Researcher: The target is dihydrolipoyl dehydrogenase from Eubacteriales, or perhaps one domain of it. The binder, a 93-residue helical minibinder, covers a patch of helix, strand and loop dotted with acidic side chains. These are the two chains we start from.
Target: MDNFKAVYKILTQLEKDMDLPHPQIEKIDHTALGVSENRWMCYMEMMEDCGYIKGASIMTDITGEKTCDCTNIQITLKGLEYLQENSIMRKLFYAARDIKSVTPGI
Starting binder: SEEAEIKWQLQKAIMQIIRRIINLLAQFYKTKAEGGKNAKKIMKQLIEAIKKELKELERVVKEYKKKFPKNSLYKKYLRLYKRQLRKAEILLQ

Folding the sequences together gives this model.
């Protein structure tokens, strides 16, 4: 799976979950994304480090194994801006491709 | 919905138990590293506390899996901390 497609999918789901009292964590876990647990943990860490999400309470035990307590995870304003920018770029990309395939030179 | 709230409460309970287990394991290894005349006694007490928490974790994980069988994440966490207990028990011998 494309790394940014996975990140976009996580953030989109968290944005949808803003209308709910709790995030639907099972919709964004490694099983839902079809990726390894380690890769999923990397996505969660990177998104929190970049400020796209908060409340991904990642616990590292003494052996270095990581566990995400994501029960209170939330998208941030920066994450919402990311979704808006990437949604616009996706729309522009597909619009440009359609013009080239149907009406070149517009 | 009521099902979504039950799911979240089970997820939260699971993570709270895991947090306690991680803290107990940290105390176990800290006690081992510092040593002292009471170290083995304290380590034994910590092992028993971890066993108690793992019993509760297993109960809640089984309840979660019964209601939401498609997800395997919490069963993997249960196996992880059972393995950590075994390692700690070996070090106590």
């Amino acid at each position: 799976m494309d790394n940014f497609k996975a990140v976009y999918k996580i953030l989109t789901q968290l944005e949808k979950d803003m209308d709910l009292p709790h995030p639907q964590i099972e919709k964004i876990d490694h099983t839902a994304l079809g990726v390894s647990e380690n890769r999923w943990m990397c996505y969660m860490e990177m998104m929190e480090d970049c400020g796209y999400i908060k409340g991904a309470s990642i616990m590292t035990d003494i052996t270095g194994e990581k566990t995400c307590d994501c029960t209170n995870i939330q998208i941030t304003l920066k994450g919402l801006e990311y979704l808006q920018e990437n949604s616009i770029m996706r729309k522009l990309f597909y619009a440009a491709r359609d013009i080239k395939s149907v009406t070149p030179g517009i | 919905s009521e099902e979504a709230e039950i799911k979240w409460q089970l997820q939260k309970a699971i993570m709270q138990i895991i947090r306690r287990i991680i803290n107990l394991l940290a105390q176990f290894y800290k006690t081992k590293a510092e040593g002292g005349k009471n170290a083995k006694k304290i380590m034994k007490q910590l092992i028993e506390a971890i066993k108690k928490e793992l019993k509760e974790l297993e109960r809640v994980v089984k309840e979660y899996k019964k209601k939401f069988p498609k997800n395997s994440l919490y069963k993997k966490y249960l196996r992880l901390y059972k393995r950590q207990l075994r390692k700690a028990e070996i070090l106590l011998q």
What does the binder meet there?

Modeller: On the target, Glu26 and Glu37 lie in helices, while Asp61, Glu65 and Asp69 lie in strands. Met59 and Ile62 add greasy surface, and Thr67 and Thr71 add small polar spots. The binder reaches them mainly through its helices 1 and 3. Everything we say about structure or binding is a model's prediction; no experiment has checked any of it.

Researcher: Leu80, in the binder's helix 3, only packs against target Glu65. The first candidate puts lysine in place of Leu80. Is that a downgrade from the working design?

Modeller: No, a large predicted upgrade, so it becomes the working design. Lys80 forms salt bridges with target Glu37 and Glu65 and hydrogen bonds to Thr67 and the backbone of Lys66. A positive charge probably suits this acidic spot better than a greasy side chain.

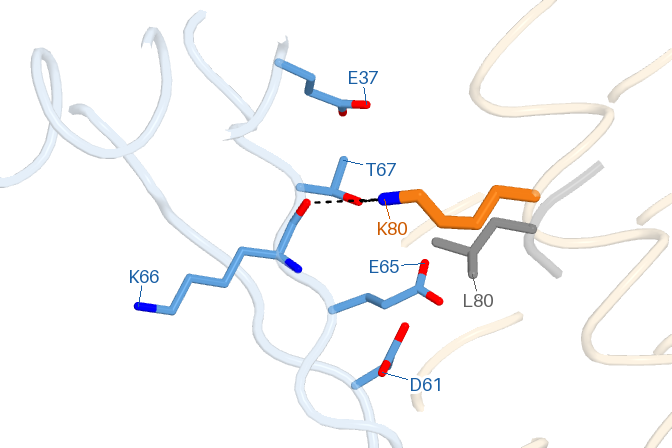
Lysine in place of Leu80, with the old side chain gray, the new one orange and target Glu37, Asp61, Glu65, Lys66 and Thr67 blue. In every panel, a dashed line is a polar contact in that particular model; a bond that most other predictions lack is treated as absent in the text.

Researcher: Ala49 sits in helix 2 with no steady target contact. Where does the candidate with lysine in place of Ala49 land?

Modeller: On par, by prediction, so the working design stays. Lys49 finds no steady contact either, which probably explains the flat result.

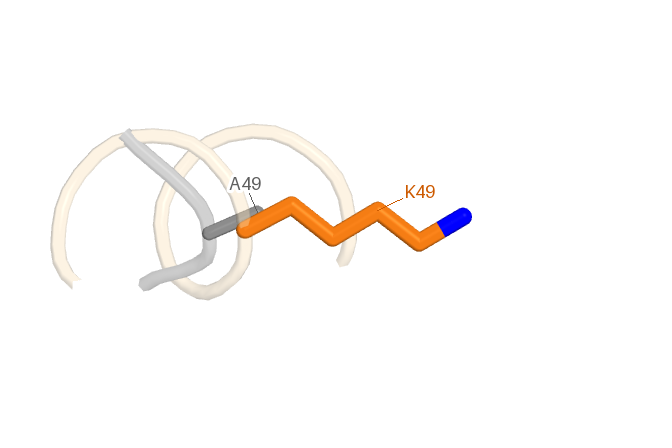
Lysine in place of Ala49, with no target residue close enough to be drawn.

Researcher: Arg19, in helix 1, packs on target Met59, hydrogen-bonds to Ser57 and forms a salt bridge with Asp69. Briefly: tyrosine in place of Arg19, and binding?

Modeller: No real effect is predicted, and the working design is kept. Tyr19 loses the salt bridge but hydrogen-bonds to the backbone of Ser57, Thr67 and Asp69, and still packs on Met59. The new polar contacts may offset the lost charge.

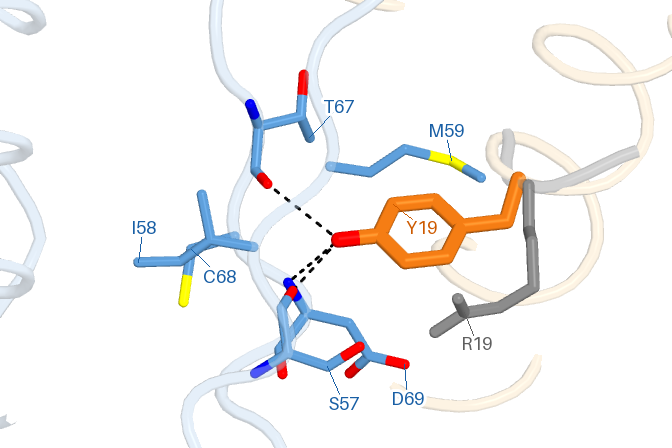
Tyrosine in place of Arg19, near target Ser57, Ile58, Met59, Thr67, Cys68 and Asp69.

Researcher: Tyr29, also in helix 1, packs on target Ile62. Is tryptophan in place of Tyr29 favourable or unfavourable?

Modeller: Neither; it looks neutral in the predictions, and the working design is unchanged. Trp29 packs on the same Ile62, so one aromatic ring seems to do the other's job.

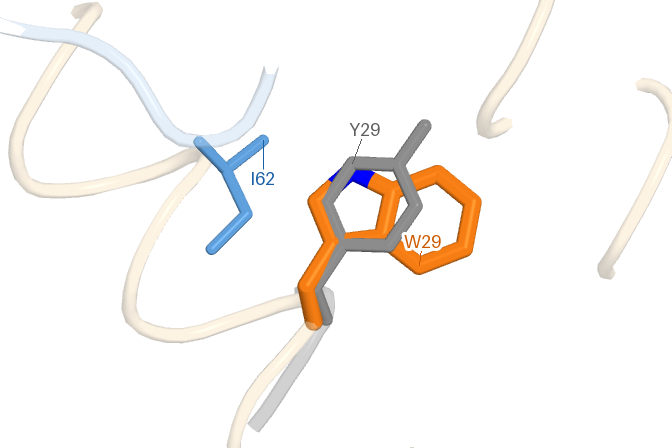
Tryptophan in place of Tyr29, beside target Ile62.

Researcher: The next candidate carries two substitutions in helix 3: leucine in place of Lys80, with its salt bridges to target Glu37 and Glu65, and isoleucine in place of Leu91, which has no steady contact. Which way does affinity move?

Modeller: Sharply downward, by prediction, so neither is carried forward. Leu80 keeps only its packing on Glu65, and Ile91 touches nothing steadily. Lysine at 80 gave a large gain on its own, so its loss is the likely main cause here.

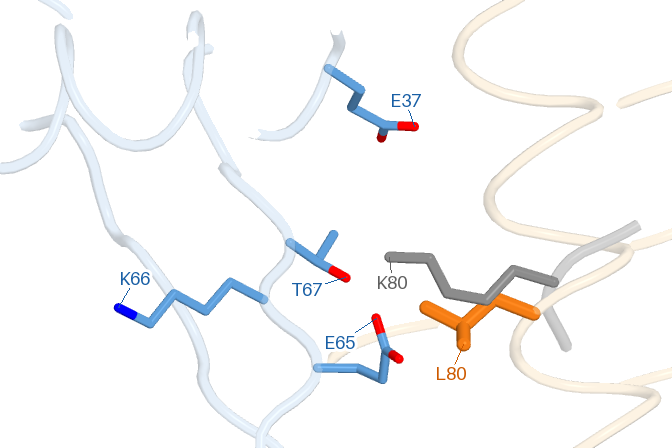
Leucine in place of Lys80, near target Glu37, Glu65, Lys66 and Thr67.

Researcher: Tyr81, in helix 3, hydrogen-bonds to target Thr67. Would tryptophan in place of Tyr81 be a downgrade?

Modeller: No, a predicted upgrade, and it joins the working design. Trp81 gives up that hydrogen bond and packs on target Asp61, while neighbouring Lys80 gains a salt bridge to Asp61. The larger aromatic surface may pay for the lost hydroxyl.

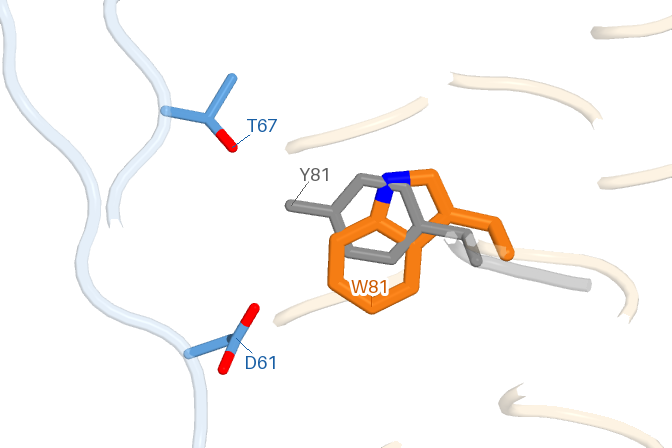
Tryptophan in place of Tyr81, near target Asp61 and Thr67.

Researcher: Two helix 1 substitutions come together: leucine in place of Gln11, which packs on target Ile25 and hydrogen-bonds to Glu26, and threonine in place of Arg19, with its salt bridge to Asp69. Where does this candidate land?

Modeller: Far below the working design, which stays. The model settles on no reliable placement, so there are no new contacts to read. Both substitutions remove polar or charged reach, but the pair can't be separated.

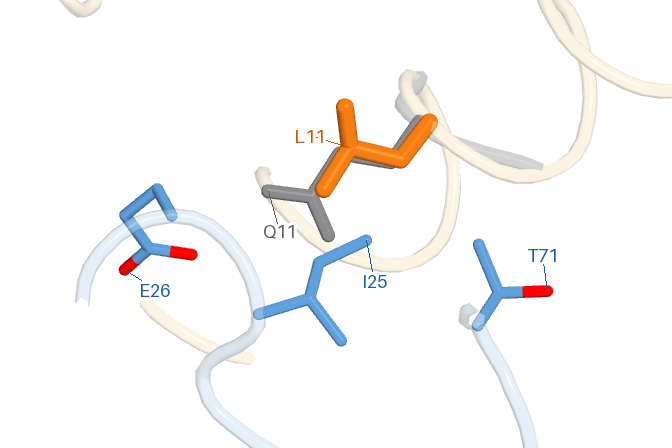
Leucine in place of Gln11, laid onto the earlier design's pose near target Ile25, Glu26 and Thr71.

Researcher: Lys12, in helix 1, only grazes target Thr71. Briefly: arginine in place of Lys12, and binding?

Modeller: No meaningful change is predicted, so the working design holds. Arg12 grazes Thr71 just as lightly and keeps the positive charge.

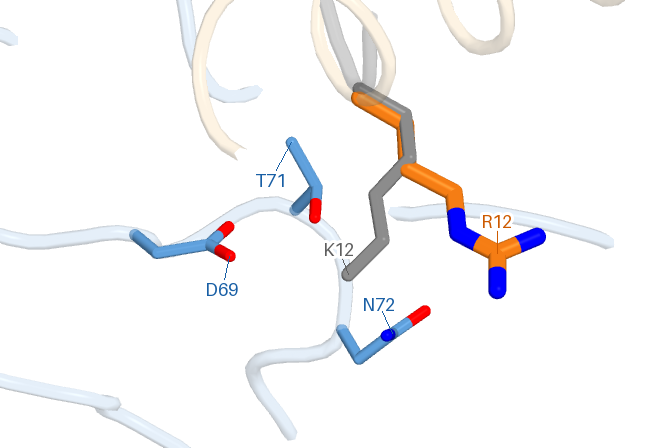
Arginine in place of Lys12, near target Asp69, Thr71 and Asn72.

Researcher: Lys76, in helix 3, forms a salt bridge with target Glu37. Is threonine in place of Lys76 favourable or unfavourable?

Modeller: Unfavourable, by prediction, and it is not kept. Thr76 packs on Glu37 and His30 and hydrogen-bonds to His30, but has no charge to pair with Glu37. That loss probably outweighs the new contacts.

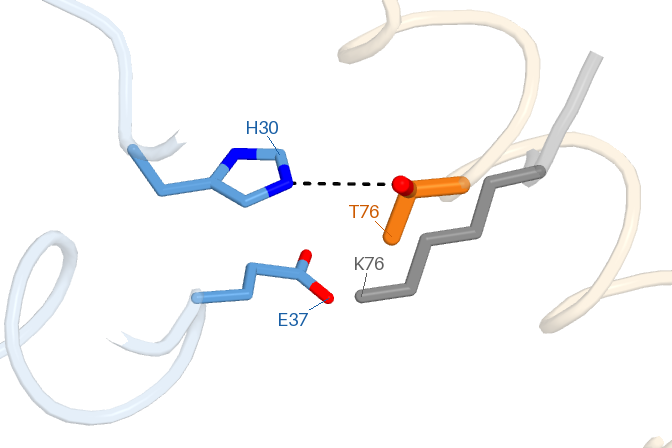
Threonine in place of Lys76, near target His30 and Glu37.

Researcher: Another helix 1 pair: asparagine in place of Gln11, which touches target Ile25 and Glu26, and glutamine in place of Met15, which packs on Asp69. Which way does affinity move?

Modeller: Steeply downward in the predictions, so the working design stands. Again no dependable pose emerges, and neither the contacts nor a single-substitution candidate can say which change matters.

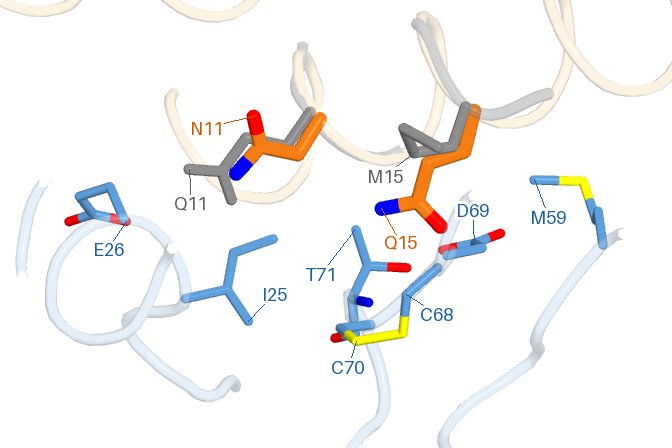
Asparagine in place of Gln11 and glutamine in place of Met15, laid onto the earlier design's pose near target Ile25, Glu26, Met59, Cys68, Asp69, Cys70 and Thr71.

Researcher: Back to Lys12 and its light touch on target Thr71. Is tyrosine in place of Lys12 a downgrade?

Modeller: Yes, a large predicted one, and it is dropped. Tyr12 actually packs on Thr71, yet Lys76 loses its salt bridge to Glu37 and Ile22 its packing on Asp61. Arginine is tolerated here, so the bulky, uncharged ring may be what fits badly.

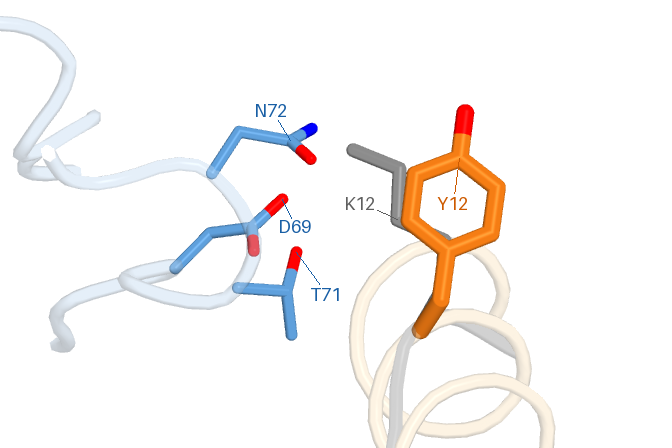
Tyrosine in place of Lys12, near target Asp69, Thr71 and Asn72.

Researcher: This candidate pairs threonine in place of Lys76, which bridges to target Glu37, with lysine in place of Leu85, a helix 3 residue without steady contact. Where does it land?

Modeller: Above the working design, by prediction, so both substitutions are carried forward. Thr76 only skims Asp29, His30 and Glu37, and Lys85 touches nothing steadily. Elsewhere, Leu73 reaches Ile25 and Met15 reaches Thr67. Threonine at 76 alone scores worse, so Lys85 seems to make the difference, though the contacts don't show how.

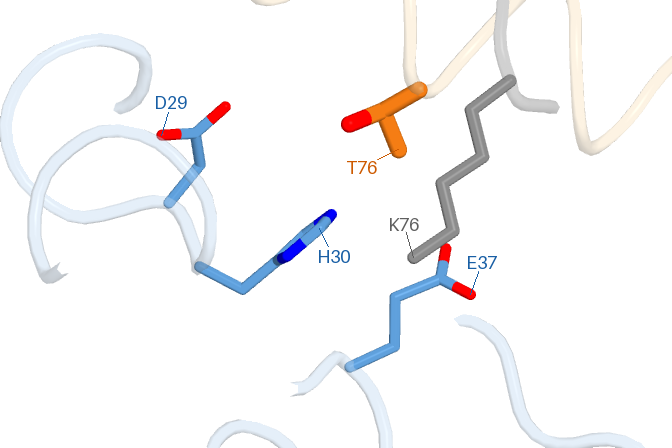
Threonine in place of Lys76, with the old binder laid onto the new pose, near target Asp29, His30 and Glu37.

Researcher: Lys7, in helix 1, packs on target Glu26 and forms a salt bridge with it. Briefly: histidine in place of Lys7, and binding?

Modeller: It impairs binding badly, according to the predictions, and the working design stays. His7 still packs on Glu26 but loses the salt bridge, and the whole pose shifts. Histidine is mostly uncharged at neutral pH, so it is probably a poor partner for the glutamate.

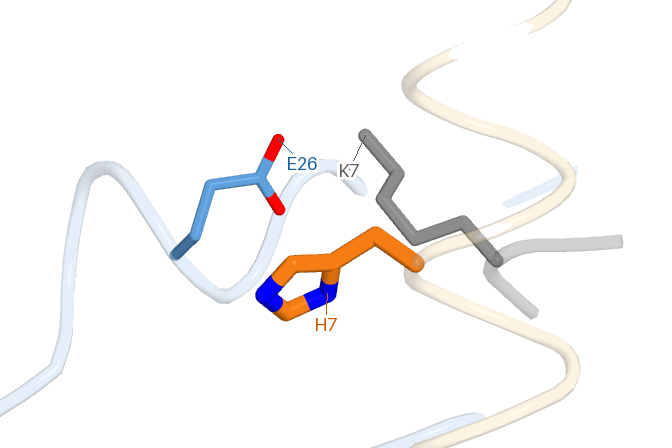
Histidine in place of Lys7, near target Glu26.

Researcher: Tyr77, in helix 3, barely meets target Ile25. Is phenylalanine in place of Tyr77 favourable or unfavourable?

Modeller: Strongly unfavourable, by prediction, so it is not adopted. Phe77 packs on Thr67, but the pose shifts and Leu73 loses Ile25 and Glu26. Only a hydroxyl is removed, and the contacts don't clearly explain so large a drop.

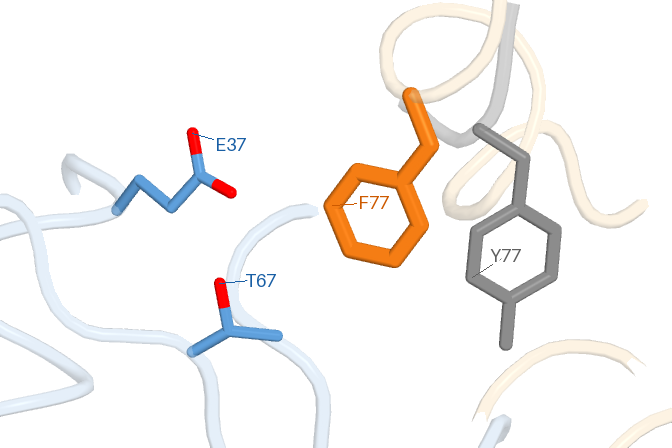
Phenylalanine in place of Tyr77, with the old binder laid onto the new pose, near target Glu37 and Thr67.

Researcher: Two substitutions again: isoleucine in place of Glu5, a helix 1 residue hydrogen-bonded to target His22, and serine in place of Thr76, which skims Asp29, His30 and Glu37. Which way does affinity move?

Modeller: Downward, by prediction, and neither is kept. Ile5 has no steady contact, although Trp8 picks up a hydrogen bond to His22. Ser76 still skims Asp29 and His30. Losing a polar partner for His22 may hurt, but the two effects can't be separated.

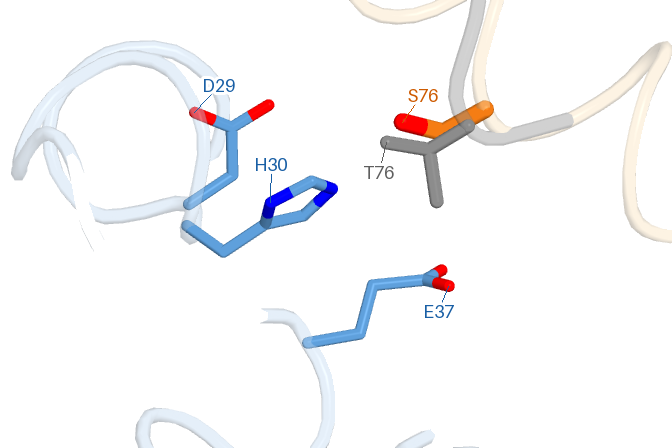
Serine in place of Thr76, near target Asp29, His30 and Glu37.

Researcher: Leu73, in helix 3, packs on target Ile25, Glu26 and Asp29. Is methionine in place of Leu73 a downgrade?

Modeller: Yes, a predicted downgrade, so the working design remains. Met73 keeps Glu26 and Asp29 but loses Ile25, and the salt bridges from Arg79 to Glu37 and Lys80 to Glu65 also go. Methionine's more flexible chain may hold this spot less well.

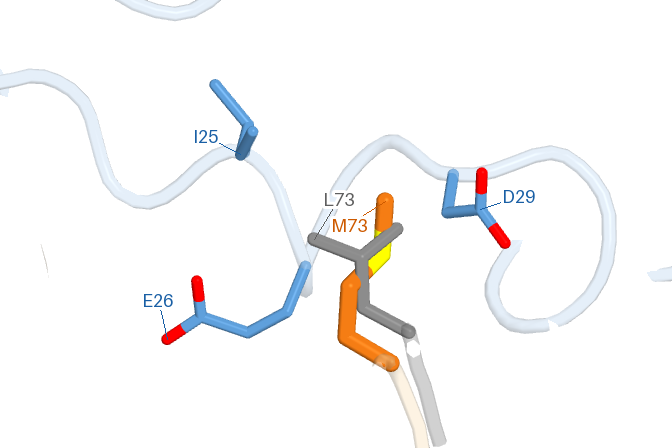
Methionine in place of Leu73, near target Ile25, Glu26 and Asp29.

Researcher: Which design is the overall best, then?

Modeller: The one with threonine at 76, lysine at 80, tryptophan at 81 and lysine at 85. It is predicted to bind far better than the starting design.
Final binder: SEEAEIKWQLQKAIMQIIRRIINLLAQFYKTKAEGGKNAKKIMKQLIEAIKKELKELERVVKEYKKKFPKNSLYKTYLRKWKRQKRKAEILLQ

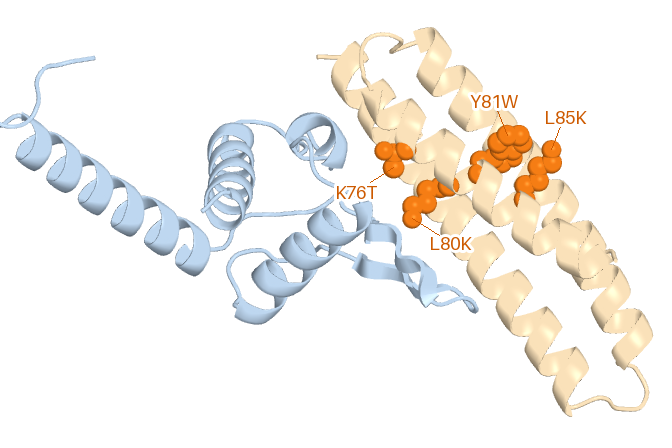
The whole final complex, target pale blue and binder pale orange, with the side chains that differ from the start as orange spheres.

Researcher: What does this target want from a binder?

Modeller: Above all, the predictions favor positive charge facing its acids. Lysine at 80 suits the Glu65 region far better than leucine, and lysine at 7 suits Glu26 far better than histidine. Position 12 accepts lysine or arginine but not tyrosine.

Shape matters too. Tryptophan is favored over tyrosine at 81, leucine over methionine at 73, and tyrosine over phenylalanine at 77, though that last preference lacks a clear explanation. Position 29 takes either tyrosine or tryptophan, and 19 takes arginine or tyrosine.

Some lessons stay open. Threonine at 76 is favored only alongside lysine at 85; without it, lysine at 76 does better. Changes at 5, 11 and 15 were tried only in losing pairs, so leaving Glu5, Gln11 and Met15 alone is the cautious choice. What to avoid is giving up a charge that faces an acid, or trusting one new contact to make up for a disturbed pose.